Student: The target is a DUF6984 domain-containing protein from Gammaproteobacteria, possibly just one domain of it. What is the site like?

Tutor: It spans strands and neighbouring loops, mixing acidic side chains with hydrophobic ones. All structures and binding changes here are computed, not measured.

Student: The target sequence is MHLLFILEFKHMKDLRSPSQTENAILNILASHEFPGNIEIKNQLNNCKVRTIDKDGSIEIKINADKKRANVKERIPVEAKLETDTYPIYFLLHVIDGYAVELEVYKADSSGYDHINKIENLSKLHVFA

The starting minibinder is PEEEFRESLGRIAERMARYMRYFLESDKGDDPAAQREAIRFLNRLYGPQVELAYERYLREKAAEQ

Modelled complex:
Amino acid sequence: MHLLFILEFKHMKDLRSPSQTENAILNILASHEFPGNIEIKNQLNNCKVRTIDKDGSIEIKINADKKRANVKERIPVEAKLETDTYPIYFLLHVIDGYAVELEVYKADSSGYDHINKIENLSKLHVFA
Amino acid sequence: PEEEFRESLGRIAERMARYMRYFLESDKGDDPAAQREAIRFLNRLYGPQVELAYERYLREKAAEQ
């Protein structure tokens, strides 16, 4: 096993398939009507992700063979989940026609424990 | 309550930095008009988060009495 291969293998370990909950949220967002959503939905199929903060925001890596989406808005779609204090926001970032991040945060930035603790995804309020 | 407020500001700063990194690396990253729009959007998106974090800090300070 060459040292270079071991180092490359370590970098690849940070990327993973989205969890069931992450996939569900991404699909809910991309299924909402906005210009370019069909291409974004296709990009998100079999994408790879990496958790990038304690609130559960994920960086998204789109397969190279996926088509660029004609999305003009930086955040073409978002969702809100109400809590007993401040809502949790889910923002889909699109840059140069590719999905790049699902940003997750509580509105006052007090911290959000786990994206995977959402018990009922039907409570997400999606808007564009 | 001061430590929690600083932690919230740190989270906001990290999100702002990610937003700007992605923007500056994009096709429009060196266009002055797009830069102004990105700054305005950044303030619109993250400014309220700072205000809410500060309001939480004030409530927690008041509760320490």
């Amino acid at each position: 096993m060459h040292l270079l291969f071991i180092l490359e293998f370590k970098h690849m370990k940070d990327l993973r398939s989205p969890s069931q909950t992450e996939n569900a949220i991404l699909n809910i967002l991309a299924s909402h009507e906005f210009p370019g959503n069909i291409e974004i939905k296709n990009q998100l199929n079999n994408c790879k992700v990496r958790t990038i903060d304690k609130d559960g925001s994920i960086e998204i890596k789109i397969n190279a063979d996926k088509k660029r989406a004609n999305v003009k808005e930086r955040i073409p779609v978002e969702a809100k989940l109400e809590t007993d204090t401040y809502p949790i926001y889910f923002l889909l970032h699109v840059i140069d026609g590719y999905a790049v991040e699902l940003e997750v945060y509580k509105a006052d930035s007090s911290g959000y424990d786990h994206i995977n603790k959402i018990e009922n995804l039907s409570k997400l309020h999606v808007f564009a | 309550p001061e430590e929690e407020f600083r932690e919230s500001l740190g989270r906001i700063a990290e999100r702002m930095a990610r937003y700007m990194r992605y923007f500056l690396e994009s096709d429009k990253g060196d266009d002055p008009a797009a830069q102004r729009e990105a700054i305005r959007f950044l303030n619109r998106l993250y400014g309220p988060q700072v205000e809410l974090a500060y309001e939480r800090y004030l409530r927690e300070k008041a509760a320490e009495q």

Binder R18, in helix 1, lies against target I52 and forms salt bridges with D53 and E101. Should R18→K go into the affinity-maturation round?

Tutor: No, predicted binding falls sharply, and the complex cannot be placed reliably. Lysine keeps the charge, so arginine's reach and broad guanidinium group probably matter for bridging these acids.

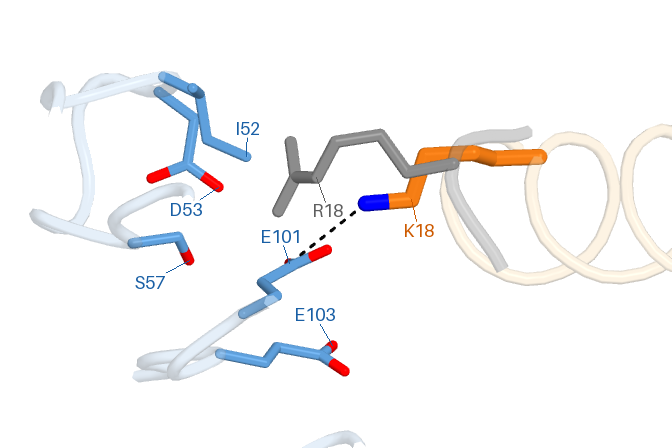
R18→K near target I52, D53 and E101, with the old side chain gray, the new one orange and target residues blue. Only one of the repeated predictions is pictured each time, with dashes for its possible hydrogen bonds; only those that persist from model to model count as bonds in the text.

Student: Binder L52, in helix 2, rests on target Y86, A107 and D108. Does L52→M make a weaker binder?

Tutor: A stronger one is predicted, and it becomes the parent, the design we build on. Methionine keeps those partners, although binder Q49 loses its hydrogen bond to target S109. The longer, flexible chain may fit this patch better.

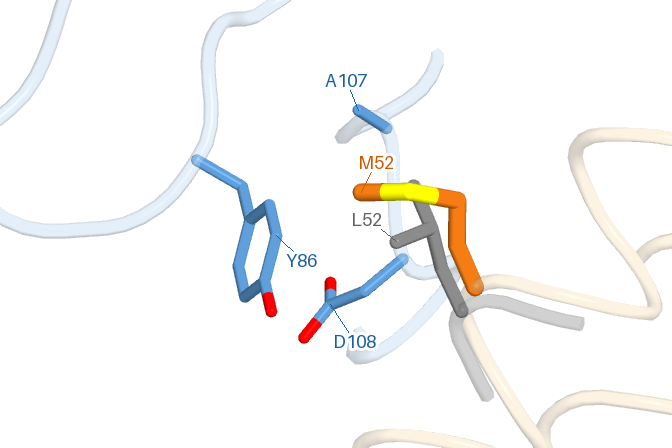
L52→M with target Y86, A107 and D108.

Student: Binder F23, in helix 1, only grazes target R74. Tell me what F23→L does to affinity.

Tutor: It lowers predicted affinity greatly. Leucine grazes the same residue, so the contacts don't explain it. Perhaps the ring supports the binder's own fold.

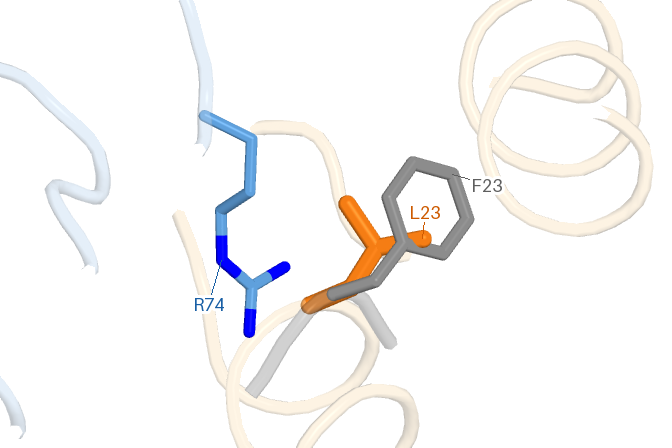
F23→L with target R74.

Student: Binder L45, in helix 2, sits against target L91. After L45→V, is binding more or less avid?

Tutor: Much less avid, the prediction says. Valine hardly reaches target L91 or Y105, and binder Y19 and Y22 lose contacts too. It is probably too short, and its branching suits a helix less well.

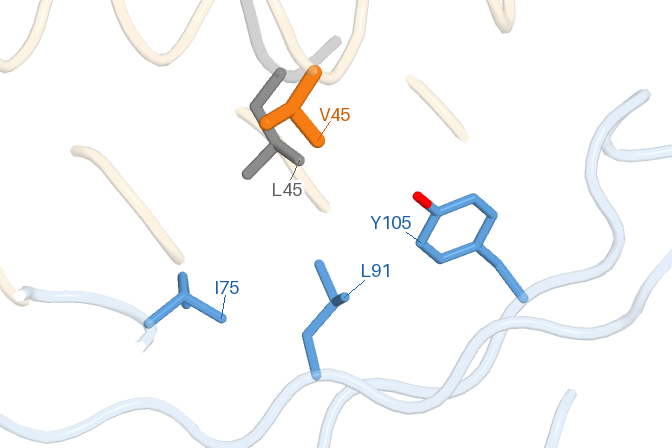
L45→V with target I75, L91 and Y105.

Student: Would L45→K, at that same contact with target L91, disrupt binding?

Tutor: Yes, severely in the model. Lysine still meets L91 and adds a salt bridge to target E78, while binder Y22 again leaves target V100. Together, these variants suggest the spot needs both leucine's size and its nonpolar character.

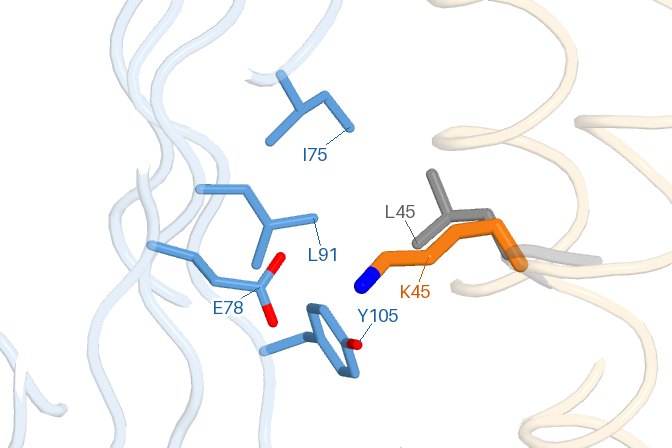
L45→K with target E78, L91 and Y105.

Student: Binder R56, in helix 2, pairs with target D108's charge and backbone and touches S110. Does R56→L damage the interface?

Tutor: Yes, predicted binding suffers. Leucine contacts target Y86 and D108 but cannot make the polar bonds. Binder S8, I12 and R15 also lose contacts with target S109, so arginine may steady the hold on this whole loop.

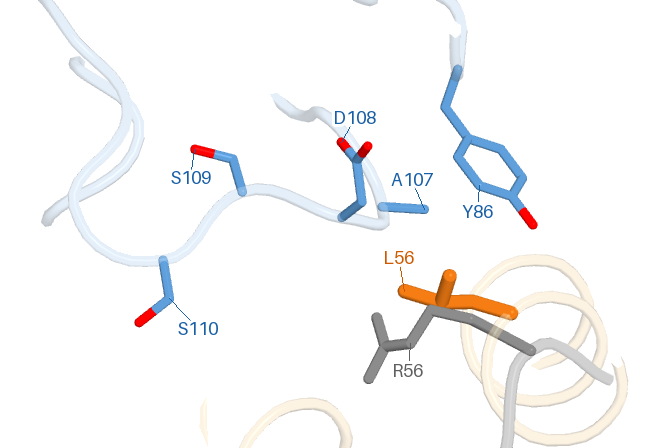
R56→L with target Y86, D108 and S110.

Student: Binder S26, in the loop, brushes target I95 and D96. Is S26→D worth including in affinity maturation?

Tutor: No, it is expected to undermine binding. Aspartate only brushes I95, and neighbouring binder D27 loses its hold on target D96. Another negative charge near that acid probably pushes the loop away.

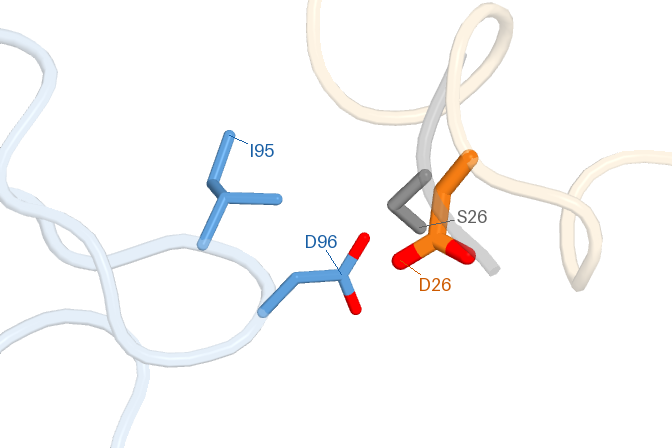
S26→D with target I95 and D96.

Student: Binder M52 covers target Y86, A107 and D108. I wonder whether M52→A weakens binding.

Tutor: Yes, a far weaker binder is predicted. Alanine loses Y86 and scarcely reaches the others. With methionine ahead of leucine and alanine well behind, this patch seems to reward a long hydrophobic chain.

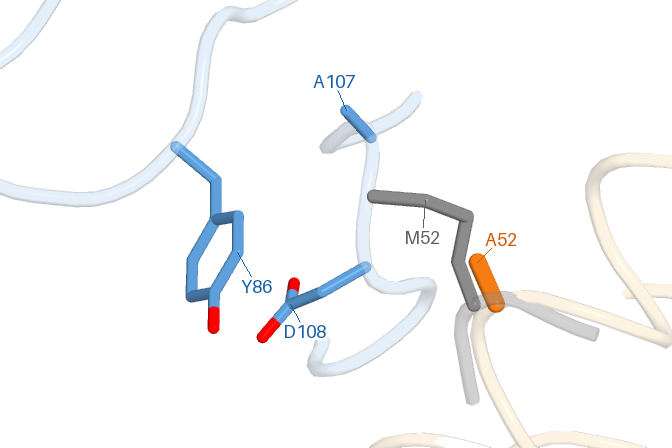
M52→A with target Y86, A107 and D108.

Student: Binder F41, in helix 2, leans on target I75. What does F41→Q do to affinity?

Tutor: It raises predicted affinity, so the parent now carries L52→M + F41→Q. Glutamine gives up I75 and just skims target R74, while binder R18 settles against target E101. The contacts offer no clear explanation, though removing the ring may let the binder seat better.

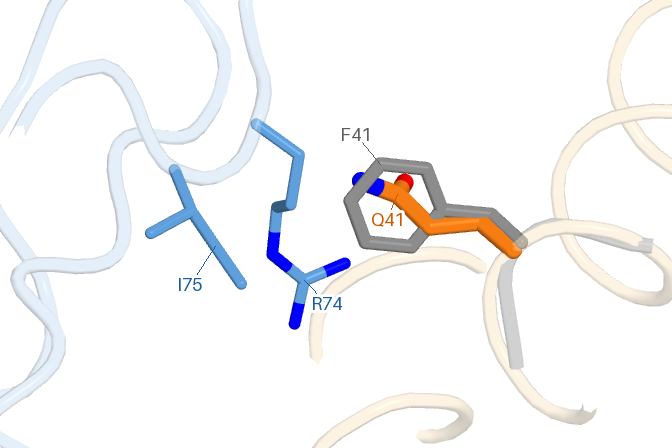
F41→Q with target R74 and I75.

Student: Binder Q49, in helix 2, lies on target Y105. Does Q49→K make binding more or less avid?

Tutor: Less avid, by prediction. Lysine stays on Y105, but binder R11 loses its bonds to target D55 and G111, and binder R15 changes partners. The added charge may unsettle this polar network.

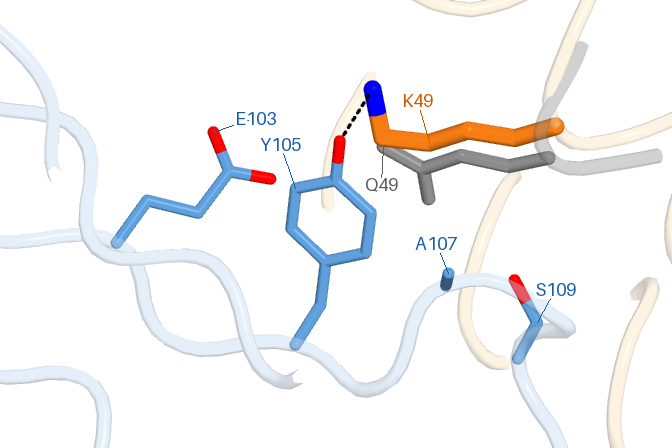
Q49→K with target E103, Y105 and S109.

Student: Would the opposite charge against target Y105, Q49→E, disrupt binding?

Tutor: Yes, modelled binding drops. Glutamate keeps Y105 and hydrogen-bonds to target S109, yet binder R11 and R15 both lose their salt bridges to target D55. Either charge seems to disturb the nearby arginines.

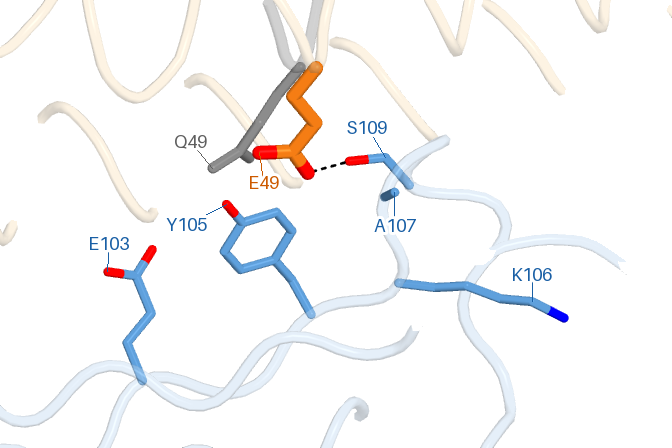
Q49→E with target E103, Y105 and S109.

Student: Binder Y19, in helix 1, rests against target R74, with a backbone hydrogen bond between them. Does Y19→D harm the interface?

Tutor: Yes, predicted binding suffers badly, and no dependable bound arrangement emerges. Aspartate might seem a match for arginine, but it probably sacrifices the ring's broad contact and brings negative charge toward target E101 and E103.

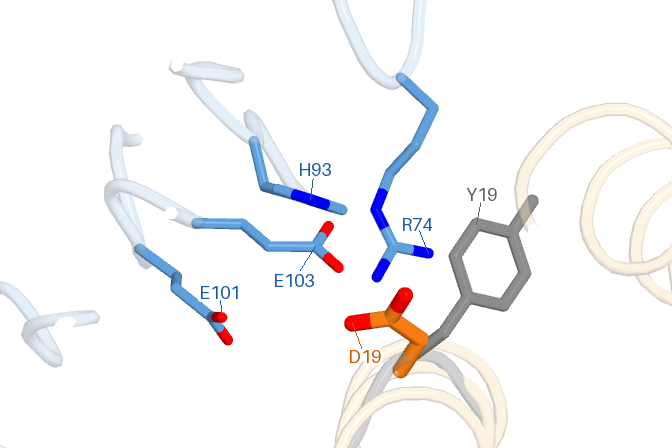
Y19→D laid onto the parent's pose, with target R74, H93, E101 and E103.

Student: Binder D27, in the loop, forms a salt bridge with target R68. It also touches the like-charged target D96, sharing a backbone hydrogen bond. Should D27→Q go into affinity maturation?

Tutor: It is optional, since predicted binding is about the same, and the parent keeps aspartate. Glutamine retains the D96 contact and hydrogen bond. Losing the salt bridge may be offset by losing the repulsion.

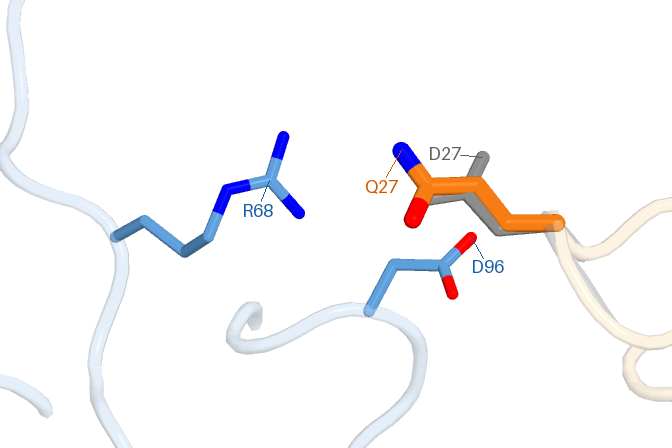
D27→Q with target R68 and D96.

Student: Back at binder Q49, on target Y105, could you tell me whether Q49→G gives a weaker binder?

Tutor: Yes, weaker in the prediction. Glycine leaves Y105 and barely reaches target A107 and D108, and binder Y22, D27 and R56 lose contacts. Glycine also tends to loosen helices. Across the substitutions here, a neutral side chain that reaches Y105 seems preferred.

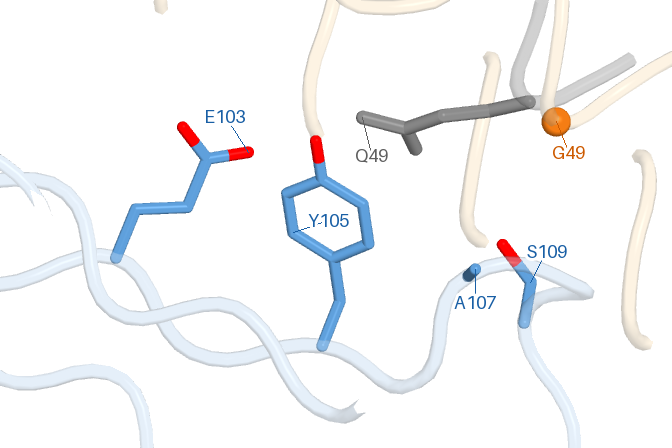
Q49→G with target Y105, A107 and S109.

Student: Binder R15, in helix 1, forms salt bridges with target D55 and E103, lies on Y105 and hydrogen-bonds to S109. Tell me how R15→D affects affinity.

Tutor: Predicted affinity plunges, and the binder's placement becomes uncertain. A short, negative side chain facing those acids likely turns attraction into repulsion.

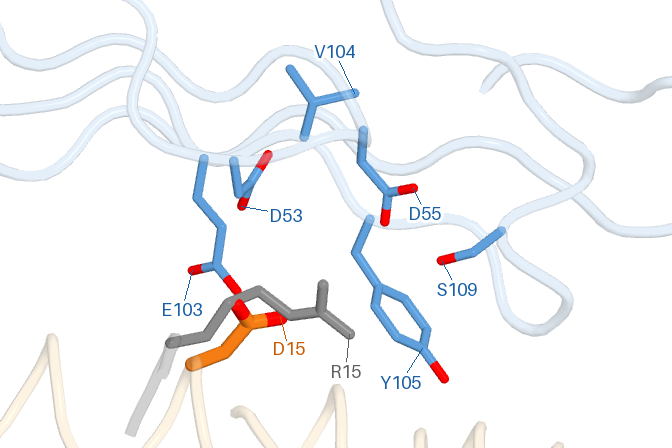
R15→D with target D55, E103, Y105 and S109.

Student: Binder Y22, in helix 1, contacts target I95 and V100 and hydrogen-bonds to E101. After Y22→R, is binding more or less avid?

Tutor: More avid, the model suggests, so this becomes the parent. Arginine loses V100 but stays against I95 and forms a salt bridge with E101. Its long stem probably replaces some of the ring's packing while its charged tip suits the acid.

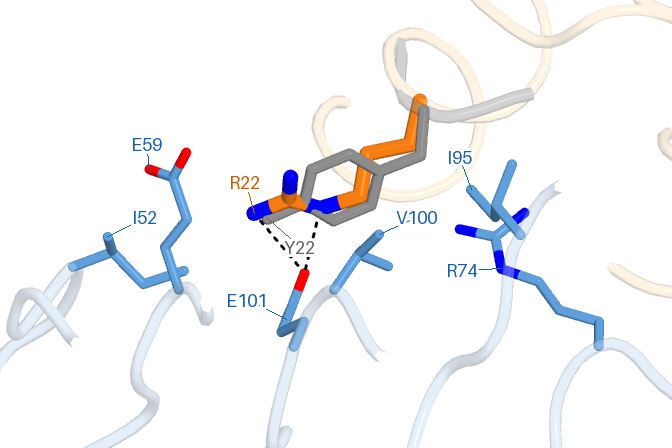
Y22→R with target I95, V100 and E101.

Student: Which design is best overall?

Tutor: The one carrying L52→M + F41→Q + Y22→R. It is predicted to bind far better than the start, with a confidently modelled interface.

Its sequence is PEEEFRESLGRIAERMARYMRRFLESDKGDDPAAQREAIRQLNRLYGPQVEMAYERYLREKAAEQ

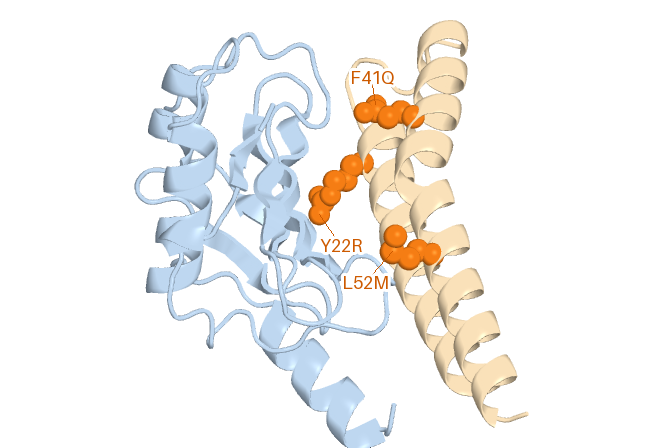
The final complex, with the target pale blue, the binder pale orange and the side chains that differ from the start as orange spheres.

Student: So what does this target want from a binder?

Tutor: The predictions favor arginines at binder positions 15, 18 and 22, facing target D53, D55, E101 and E103, and another at 56 for target D108. They favor binder Y19 against target R74, leucine at 45 on target L91, neutral glutamine at 49 on target Y105, and methionine at 52 beside target Y86. On the binder's fringe, phenylalanine is preferred at 23 and glutamine at 41, while 27 accepts aspartate or glutamine.

They argue against aspartate at binder 15, 19 or 26, charge at 49, lysine at 18 or 45, leucine at 23 or 56, and smaller side chains at 45, 49 or 52. A new salt bridge or hydrogen bond does not ensure better predicted binding, especially when neighbouring contacts are lost.